The target was the DUF1640 domain-containing protein.

Target sequence: MTDSHEGRTVHERVGALEQEAAVTRHRLDRFDRDHAQSPNRLTKLEQQFEHMTRQLTAIGESQDEVAGKVDTLSTKLTYGIGAGVVLVAVFDKLWPFVAKGFGS

Starting minibinder sequence: SELLRMQNEEALVQVEQLQANNAANAQAANVLEAAVAAMGPSGKELMKEVKALKKEIKKTRKSLKKLKKKVKKNLKVVKAAEHQ

Backbone model:
Amino acid sequence: MTDSHEGRTVHERVGALEQEAAVTRHRLDRFDRDHAQSPNRLTKLEQQFEHMTRQLTAIGESQDEVAGKVDTLSTKLTYGIGAGVVLVAVFDKLWPFVAKGFGS
Amino acid sequence: SELLRMQNEEALVQVEQLQANNAANAQAANVLEAAVAAMGPSGKELMKEVKALKKEIKKTRKSLKKLKKKVKKNLKVVKAAEHQ
Repeated sequence: MTDSHEGRTVHERVGALEQEAAVTRHRLDRFDRDHAQSPNRLTKLEQQFEHMTRQLTAIGESQDEVAGKVDTLSTKLTYGIGAGVVLVAVFDKLWPFVAKGFGS
Repeated sequence: SELLRMQNEEALVQVEQLQANNAANAQAANVLEAAVAAMGPSGKELMKEVKALKKEIKKTRKSLKKLKKKVKKNLKVVKAAEHQ
């Protein structure tokens, strides 16, 4: 403030000191609030990480379900249509890869 | 902040494990699709189920790529904060 240089008498200097003490207290209170709010950035990162962790868990459960559905469909093919037909069909689709691996 | 770094590094490992699982499911679904295709018209309903699974696998693959980017971005932020 512009008035600190004009308080030259004892009364004015005490008033200026009291005003400076109030300003200092207010700045200390604001610093305490700002310092307490400084962890808010870390808290946001922790919340984002928790959200990502829940997404990862959900994705893992979804993939386990997909693997189970694949196994169920494979079982339906093996028993419902006849293992011999399915095995021949699968072998025919895989044979090019087997021939490639054994080619010398 | 060291705890956050370790947590994000563990998350990166988990994402990579889930990406490997997703690739294994994709390969299994491709083999299953070939087997069902060999059935011809008798496999029409099974083919519908296989294609639904492949669509879900593809969606999961995209989600895992996005999560991997987020984890790597978080690691950059945490590591920068530790060195300042």

Every structure and every effect on binding described here was computed, not measured.

With T60D, the binder was predicted to hold the target more firmly than the starting design did. Thr60, on the binder's second helix, had rested against target Gln63. Asp60 instead lay against target Ile59 and hydrogen-bonded to target Ser62, while binder Leu18 settled onto target Gln63. A carboxylate is a good partner for a serine hydroxyl, which may explain the gain. This variant became the running best.

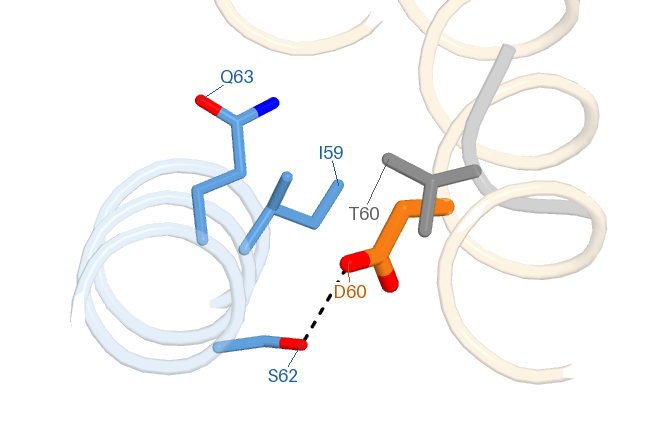
The T60D site, with the old side chain in gray, the new one in orange, and target Ile59, Ser62 and Gln63 in blue. Each close-up shows one of several predicted models, with close polar atoms joined by dashes; the discussion ignores those that don't recur across predictions.

Predicted affinity for the N22Y variant went down. On the binder's first helix, Asn22 had only grazed target Gln63, and the much larger tyrosine did no more. Elsewhere, binder Val15 lost contact with target Leu56, binder Leu18 reached target Ile59, and binder Glu56 came near both an opposite charge, target Lys69, and a like charge, target Glu65. These mixed shifts offered no clear cause, and Asn22 stayed.

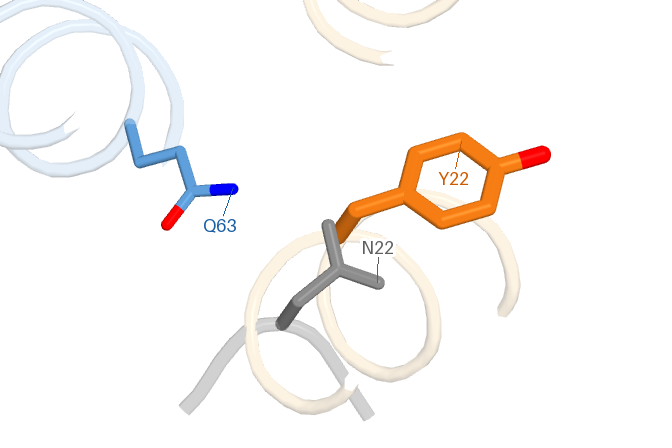
The N22Y swap beside target Gln63.

For E49R+L64I, both on the second helix, the computed call was that binding was down. Binder Glu49 had touched target Leu73 and formed a salt bridge with target Lys76. The variant docked differently, with Arg49 meeting target Leu42, Thr43 and Glu46, and position 64 moving from target Ile59 to Leu56. Placing a positive charge opposite a lysine plausibly disfavored the original arrangement, although neither swap was tested alone. Both were dropped.

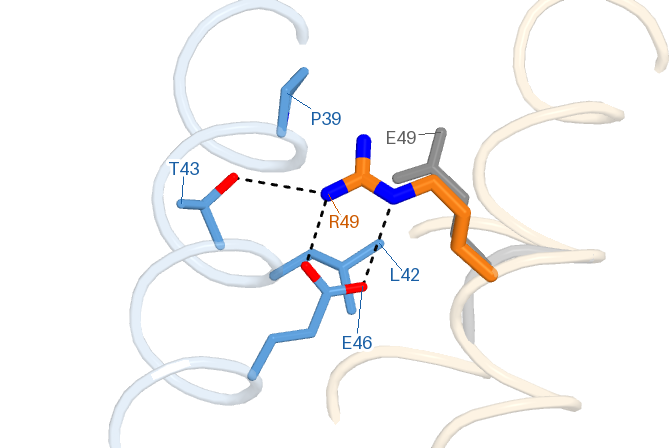
E49R with target Pro39, Leu42, Thr43 and Glu46, the old binder overlaid on the new pose.

L18F was expected to leave binding about as it was. Leu18, on the binder's first helix, had leaned on target Gln63 and made a backbone hydrogen bond to it. Phenylalanine kept both interactions and extended to target Leu56 and Gly60. Glycine has no side chain, which probably left room for the ring, but the wider contact brought no clear benefit and leucine was retained.

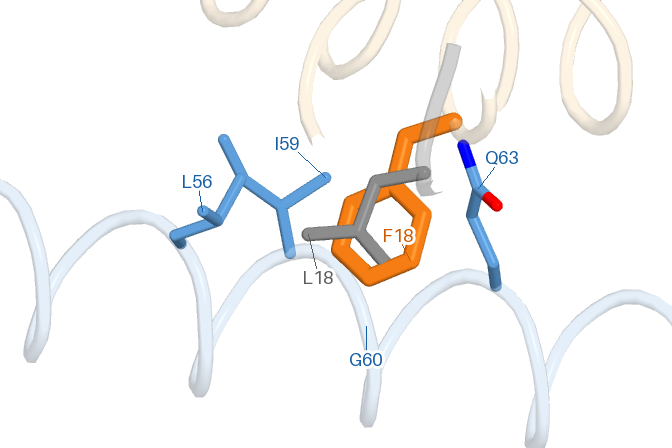
L18F among target Leu56, Ile59, Gly60 and Gln63.

L46F, compared with the running best, was predicted to preserve affinity for the target. On the binder's second helix, Leu46 had been only just within reach of target Leu73, Lys76 and Leu77, whereas phenylalanine lay against the first two. An aromatic ring can cover both a leucine and the carbon stem of a lysine, yet the closer fit made little difference, and the swap was not kept.

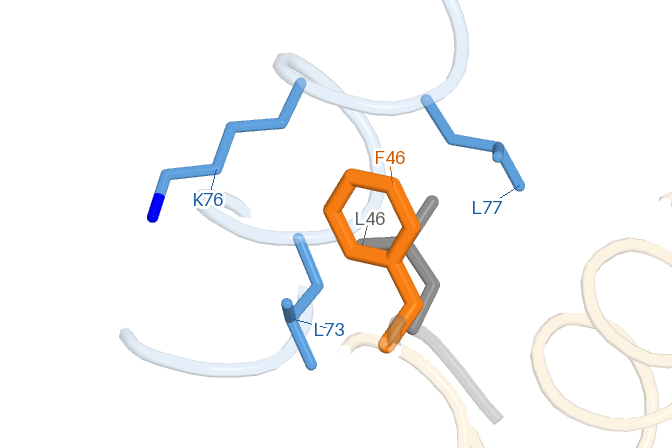
L46F near target Leu73, Lys76 and Leu77.

With N25Q, the modelled binder held the target more firmly. Both amides, on the first helix, hydrogen-bonded to the backbone of target Gln63 and touched target Val66. The differences lay elsewhere: binder Leu4 gained target Phe49, binder Glu56 settled against target Lys69 while nearing target Glu65, and binder Asp60 left target Ile59. Glutamine's extra methylene may have preserved the hydrogen bond while letting the helices seat more comfortably. N25Q joined T60D in the running best.

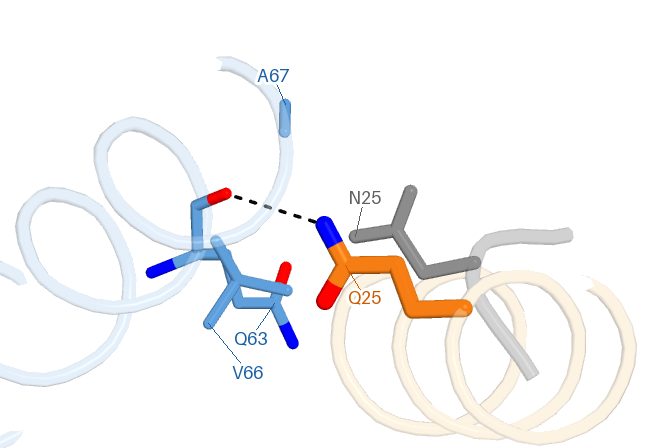
N25Q facing target Gln63, Val66 and Ala67.

Predicted affinity for the A11L+V77A variant went up. On the binder's first helix, Ala11 had scarcely reached target Phe49 and Leu56, while leucine nestled against both and against target Met52. On the second helix, shortening Val77 to alanine gave up most of its contact with target Leu45. Binder Leu18 also gained target Leu56. Filling a hydrophobic gap at position 11 was a plausible source of the gain, but this step did not separate the two swaps. Both were carried forward.

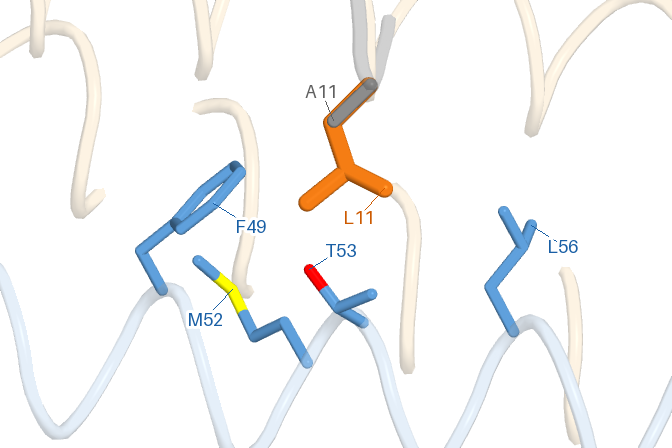
A11L with target Phe49, Met52, Thr53 and Leu56.

The prediction for L18Y was that binding stayed flat. Tyrosine kept this first-helix position's contact with target Leu56 and its backbone hydrogen bond to target Gln63, but traded packing against that glutamine for target Gly60. Binder Gln14 also lost touch with target Leu56. As with phenylalanine, a ring seemed to fit here without offering more than leucine, so the running best was unchanged.

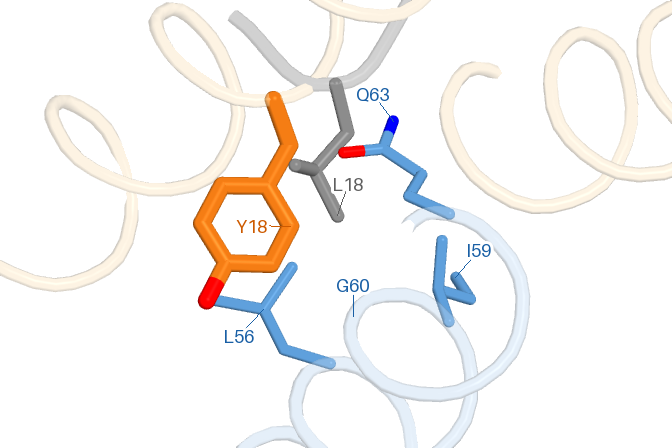
L18Y alongside target Leu56, Ile59, Gly60 and Gln63.

M39L was expected to have little effect on binding. Near the end of the binder's first helix, methionine and leucine each rested on target Leu77, and in the variant binder Val36 touched that residue too. The two side chains are hydrophobic and similar in size, so they probably did the same job. Met39 remained.

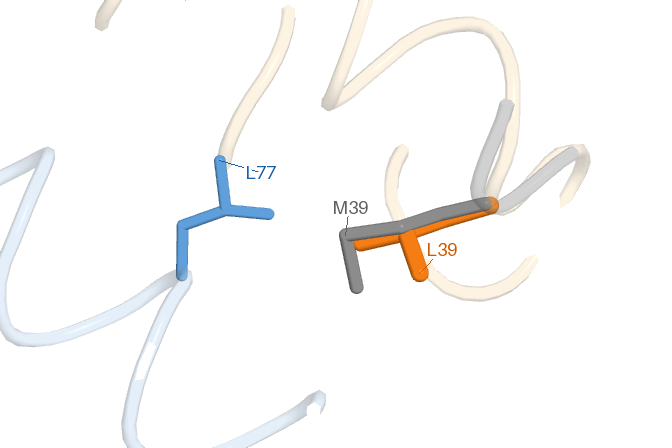
M39L next to target Leu77.

L67S+V78R, compared with the running best, was predicted to reduce affinity for the target. Leu67, on the binder's second helix, had covered target Met52, Gln55 and Leu56, whereas serine only skimmed the surface. Farther along, Arg78 touched target Leu45 as valine had. Binder Asn74 gained a hydrogen bond to target Gln48, but binder Leu4 lost target Leu45 and Phe49, and binder Gln14 lost target Leu56. Reduced hydrophobic packing was a likely cause, though the new charge may have contributed. Neither swap was kept.

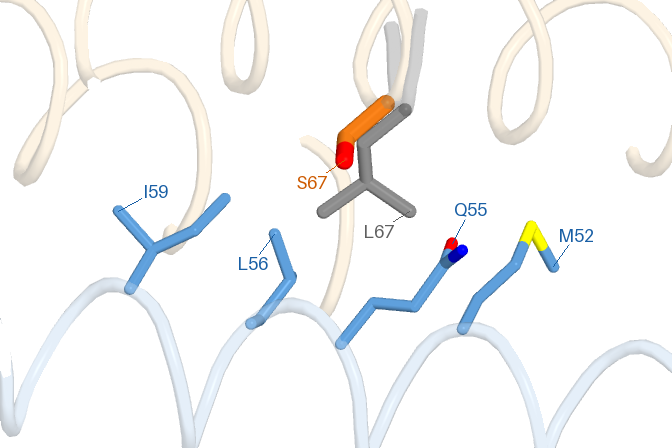
L67S opposite target Met52, Gln55, Leu56 and Ile59.

With E10Q+E82L, the binder was predicted to hold the target about as firmly as before. Position 10 on the first helix and position 82 on the second made no lasting contact with the target, before or after the swaps. Removing these negative charges presumably mattered little because both lay outside the interface. The running best kept its glutamates.

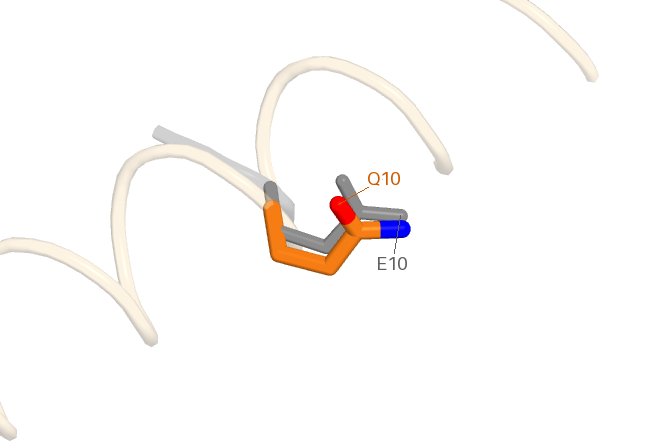
The E10Q site, with no target residue near enough to be drawn.

Predicted affinity for the L67W+V78S variant stayed about the same. On the second helix, tryptophan retained leucine's contacts with target Met52, Gln55 and Leu56 and added His51, while Ser78 largely let go of target Leu45. Other contacts shifted both ways: binder Leu11 gained target Thr53, for example, and binder Gln14 lost target Leu56. Set beside L67S+V78R, this step suggested that position 67 needed hydrophobic bulk, although the differing swaps at 78 left that uncertain. The pair was set aside.

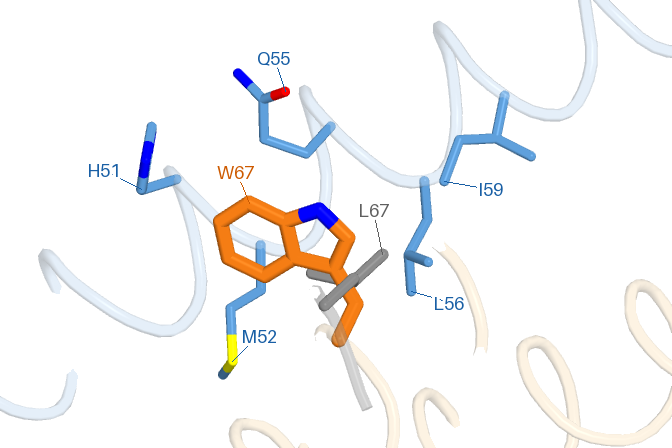
L67W with target His51, Met52, Gln55, Leu56 and Ile59.

For S63E, the computed call was no real change in binding. Serine and glutamate at this second-helix position both lay against target Ile59, and binder Asn74 gained a hydrogen bond to the backbone of target Leu45. The new carboxylate found no charged or hydrogen-bonding partner on the target, which may be why it added nothing. The binder kept Ser63.

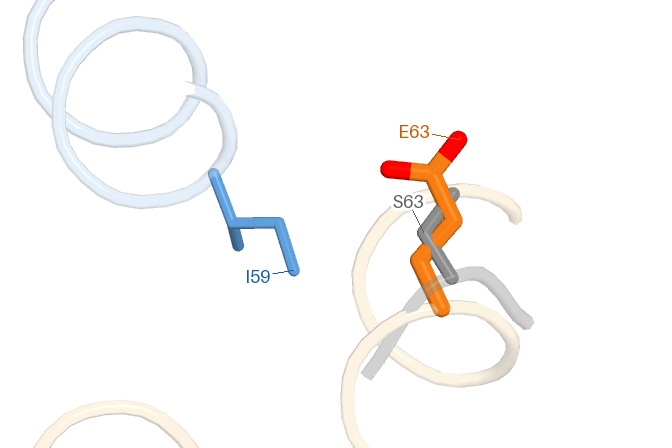
S63E beside target Ile59.

L11F+A81L was expected to leave binding much as it was. On the first helix, Phe11 kept leucine's contacts with target Phe49, Met52 and Leu56 and added Thr53. Near the end of the second, Leu81 reached target Arg41 and Leu42, where alanine had had no regular partner. Binder Asn8 gained target Phe49, but binder Val15 lost target Leu56. Leucine may already have filled the space at position 11 adequately, or the two swaps may have offset each other. Neither was adopted.

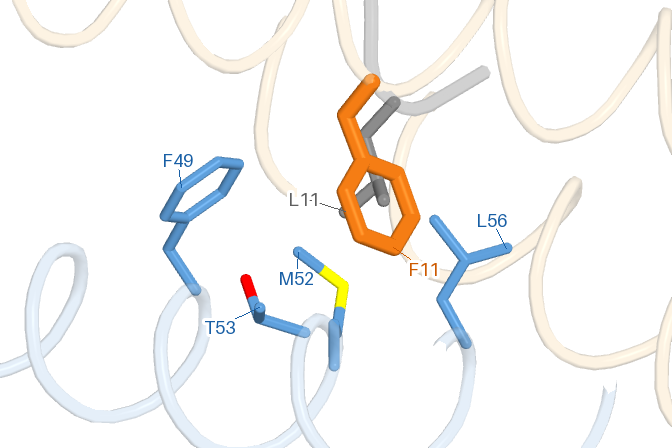
L11F among target Phe49, Met52, Thr53 and Leu56.

L46D+N74V, compared with the running best, was predicted to reduce affinity sharply. On the binder's second helix, Leu46 had touched target Lys76, and Asn74 had touched target Met52. The variant sat in a different pose, with Asp46 against target Leu77 and Val74 against target Phe49. A carboxylate is costly to place among leucines, which could have contributed, but with two swaps and a rearranged complex the loss could not be assigned to either. Both were discarded.

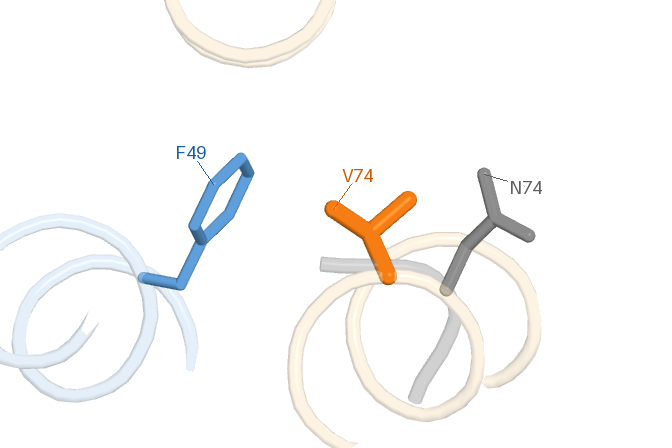
N74V with target Phe49, the old binder overlaid on the new pose.

With N74S, the modelled binder held the target about as firmly as the running best did. Serine maintained this second-helix position's contact with target Met52, and binder Leu53 gained target Leu73. One small polar side chain apparently stood in for another, suggesting that the amide itself was not essential. Asn74 was left in place.

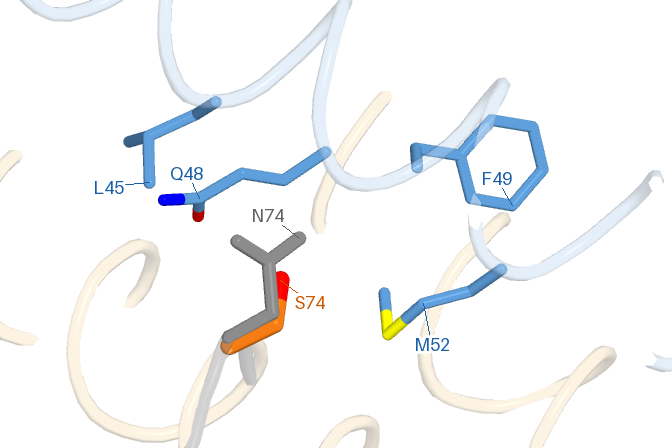
N74S near target Leu45, Gln48, Phe49 and Met52.

Predicted affinity for the Q14M variant was essentially unchanged. On the first helix, methionine lay against target Leu56 just as glutamine had, while neighboring binder Val15 lost its contact with that residue. A more hydrophobic side chain should suit a leucine partner, but any benefit may have been cancelled by the loss next door. The swap was not carried forward.

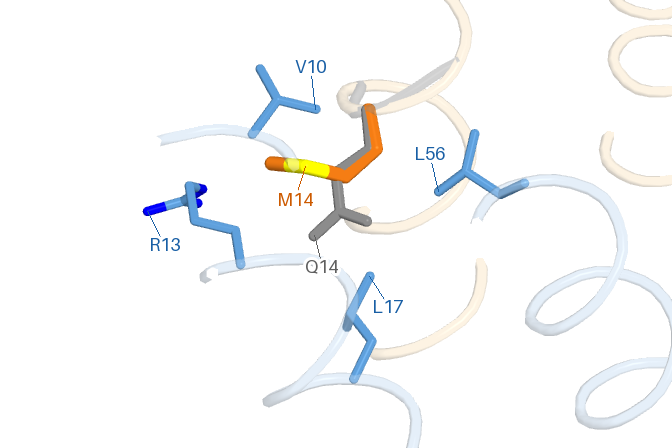
Q14M with target Val10, Arg13, Leu17 and Leu56, the old binder overlaid on the new pose.

The best design of the series was T60D+N25Q+A11L+V77A. It was predicted to bind far better than the starting design, and its interface was modelled with confidence.

Final minibinder sequence: SELLRMQNEELLVQVEQLQANNAAQAQAANVLEAAVAAMGPSGKELMKEVKALKKEIKKDRKSLKKLKKKVKKNLKAVKAAEHQ

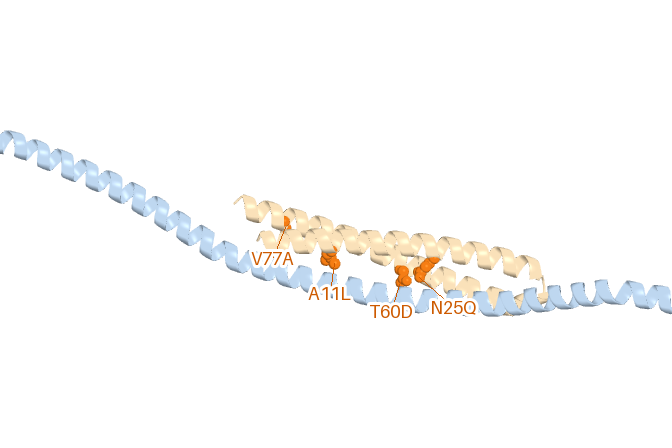
The whole final complex, with the target in pale blue, the binder in pale orange and the side chains changed by T60D+N25Q+A11L+V77A as orange spheres.

Taken together, the predictions favored a binder that laid two helices along the target's hydrophobic stripe, from Leu45 to Leu77. At one end, binder Leu4, Leu11, Val15, Leu18, Leu67, Val71 and Val78 covered target Leu45, Phe49, Met52 and Leu56. Binder Leu64 met target Ile59, and beyond it binder Leu32, Met39, Leu53 and Ile57 covered target Val66, Val70, Leu73 and Leu77. Leucine-sized hydrophobic side chains appeared sufficient at binder positions 11, 18, 46 and 67, where variants bearing aromatic rings fared no better.

Among polar residues, the predictions favored aspartate at binder position 60, hydrogen-bonded to target Ser62, and glutamine at 25, reaching the backbone of target Gln63. They were also consistent with keeping binder Glu49 opposite target Lys76. They argued against tyrosine at binder position 22 and, on the less certain evidence of paired swaps, against a positive charge at 49 with isoleucine at 64, a small polar residue at 67 with arginine at 78, and above all aspartate at 46 with valine at 74.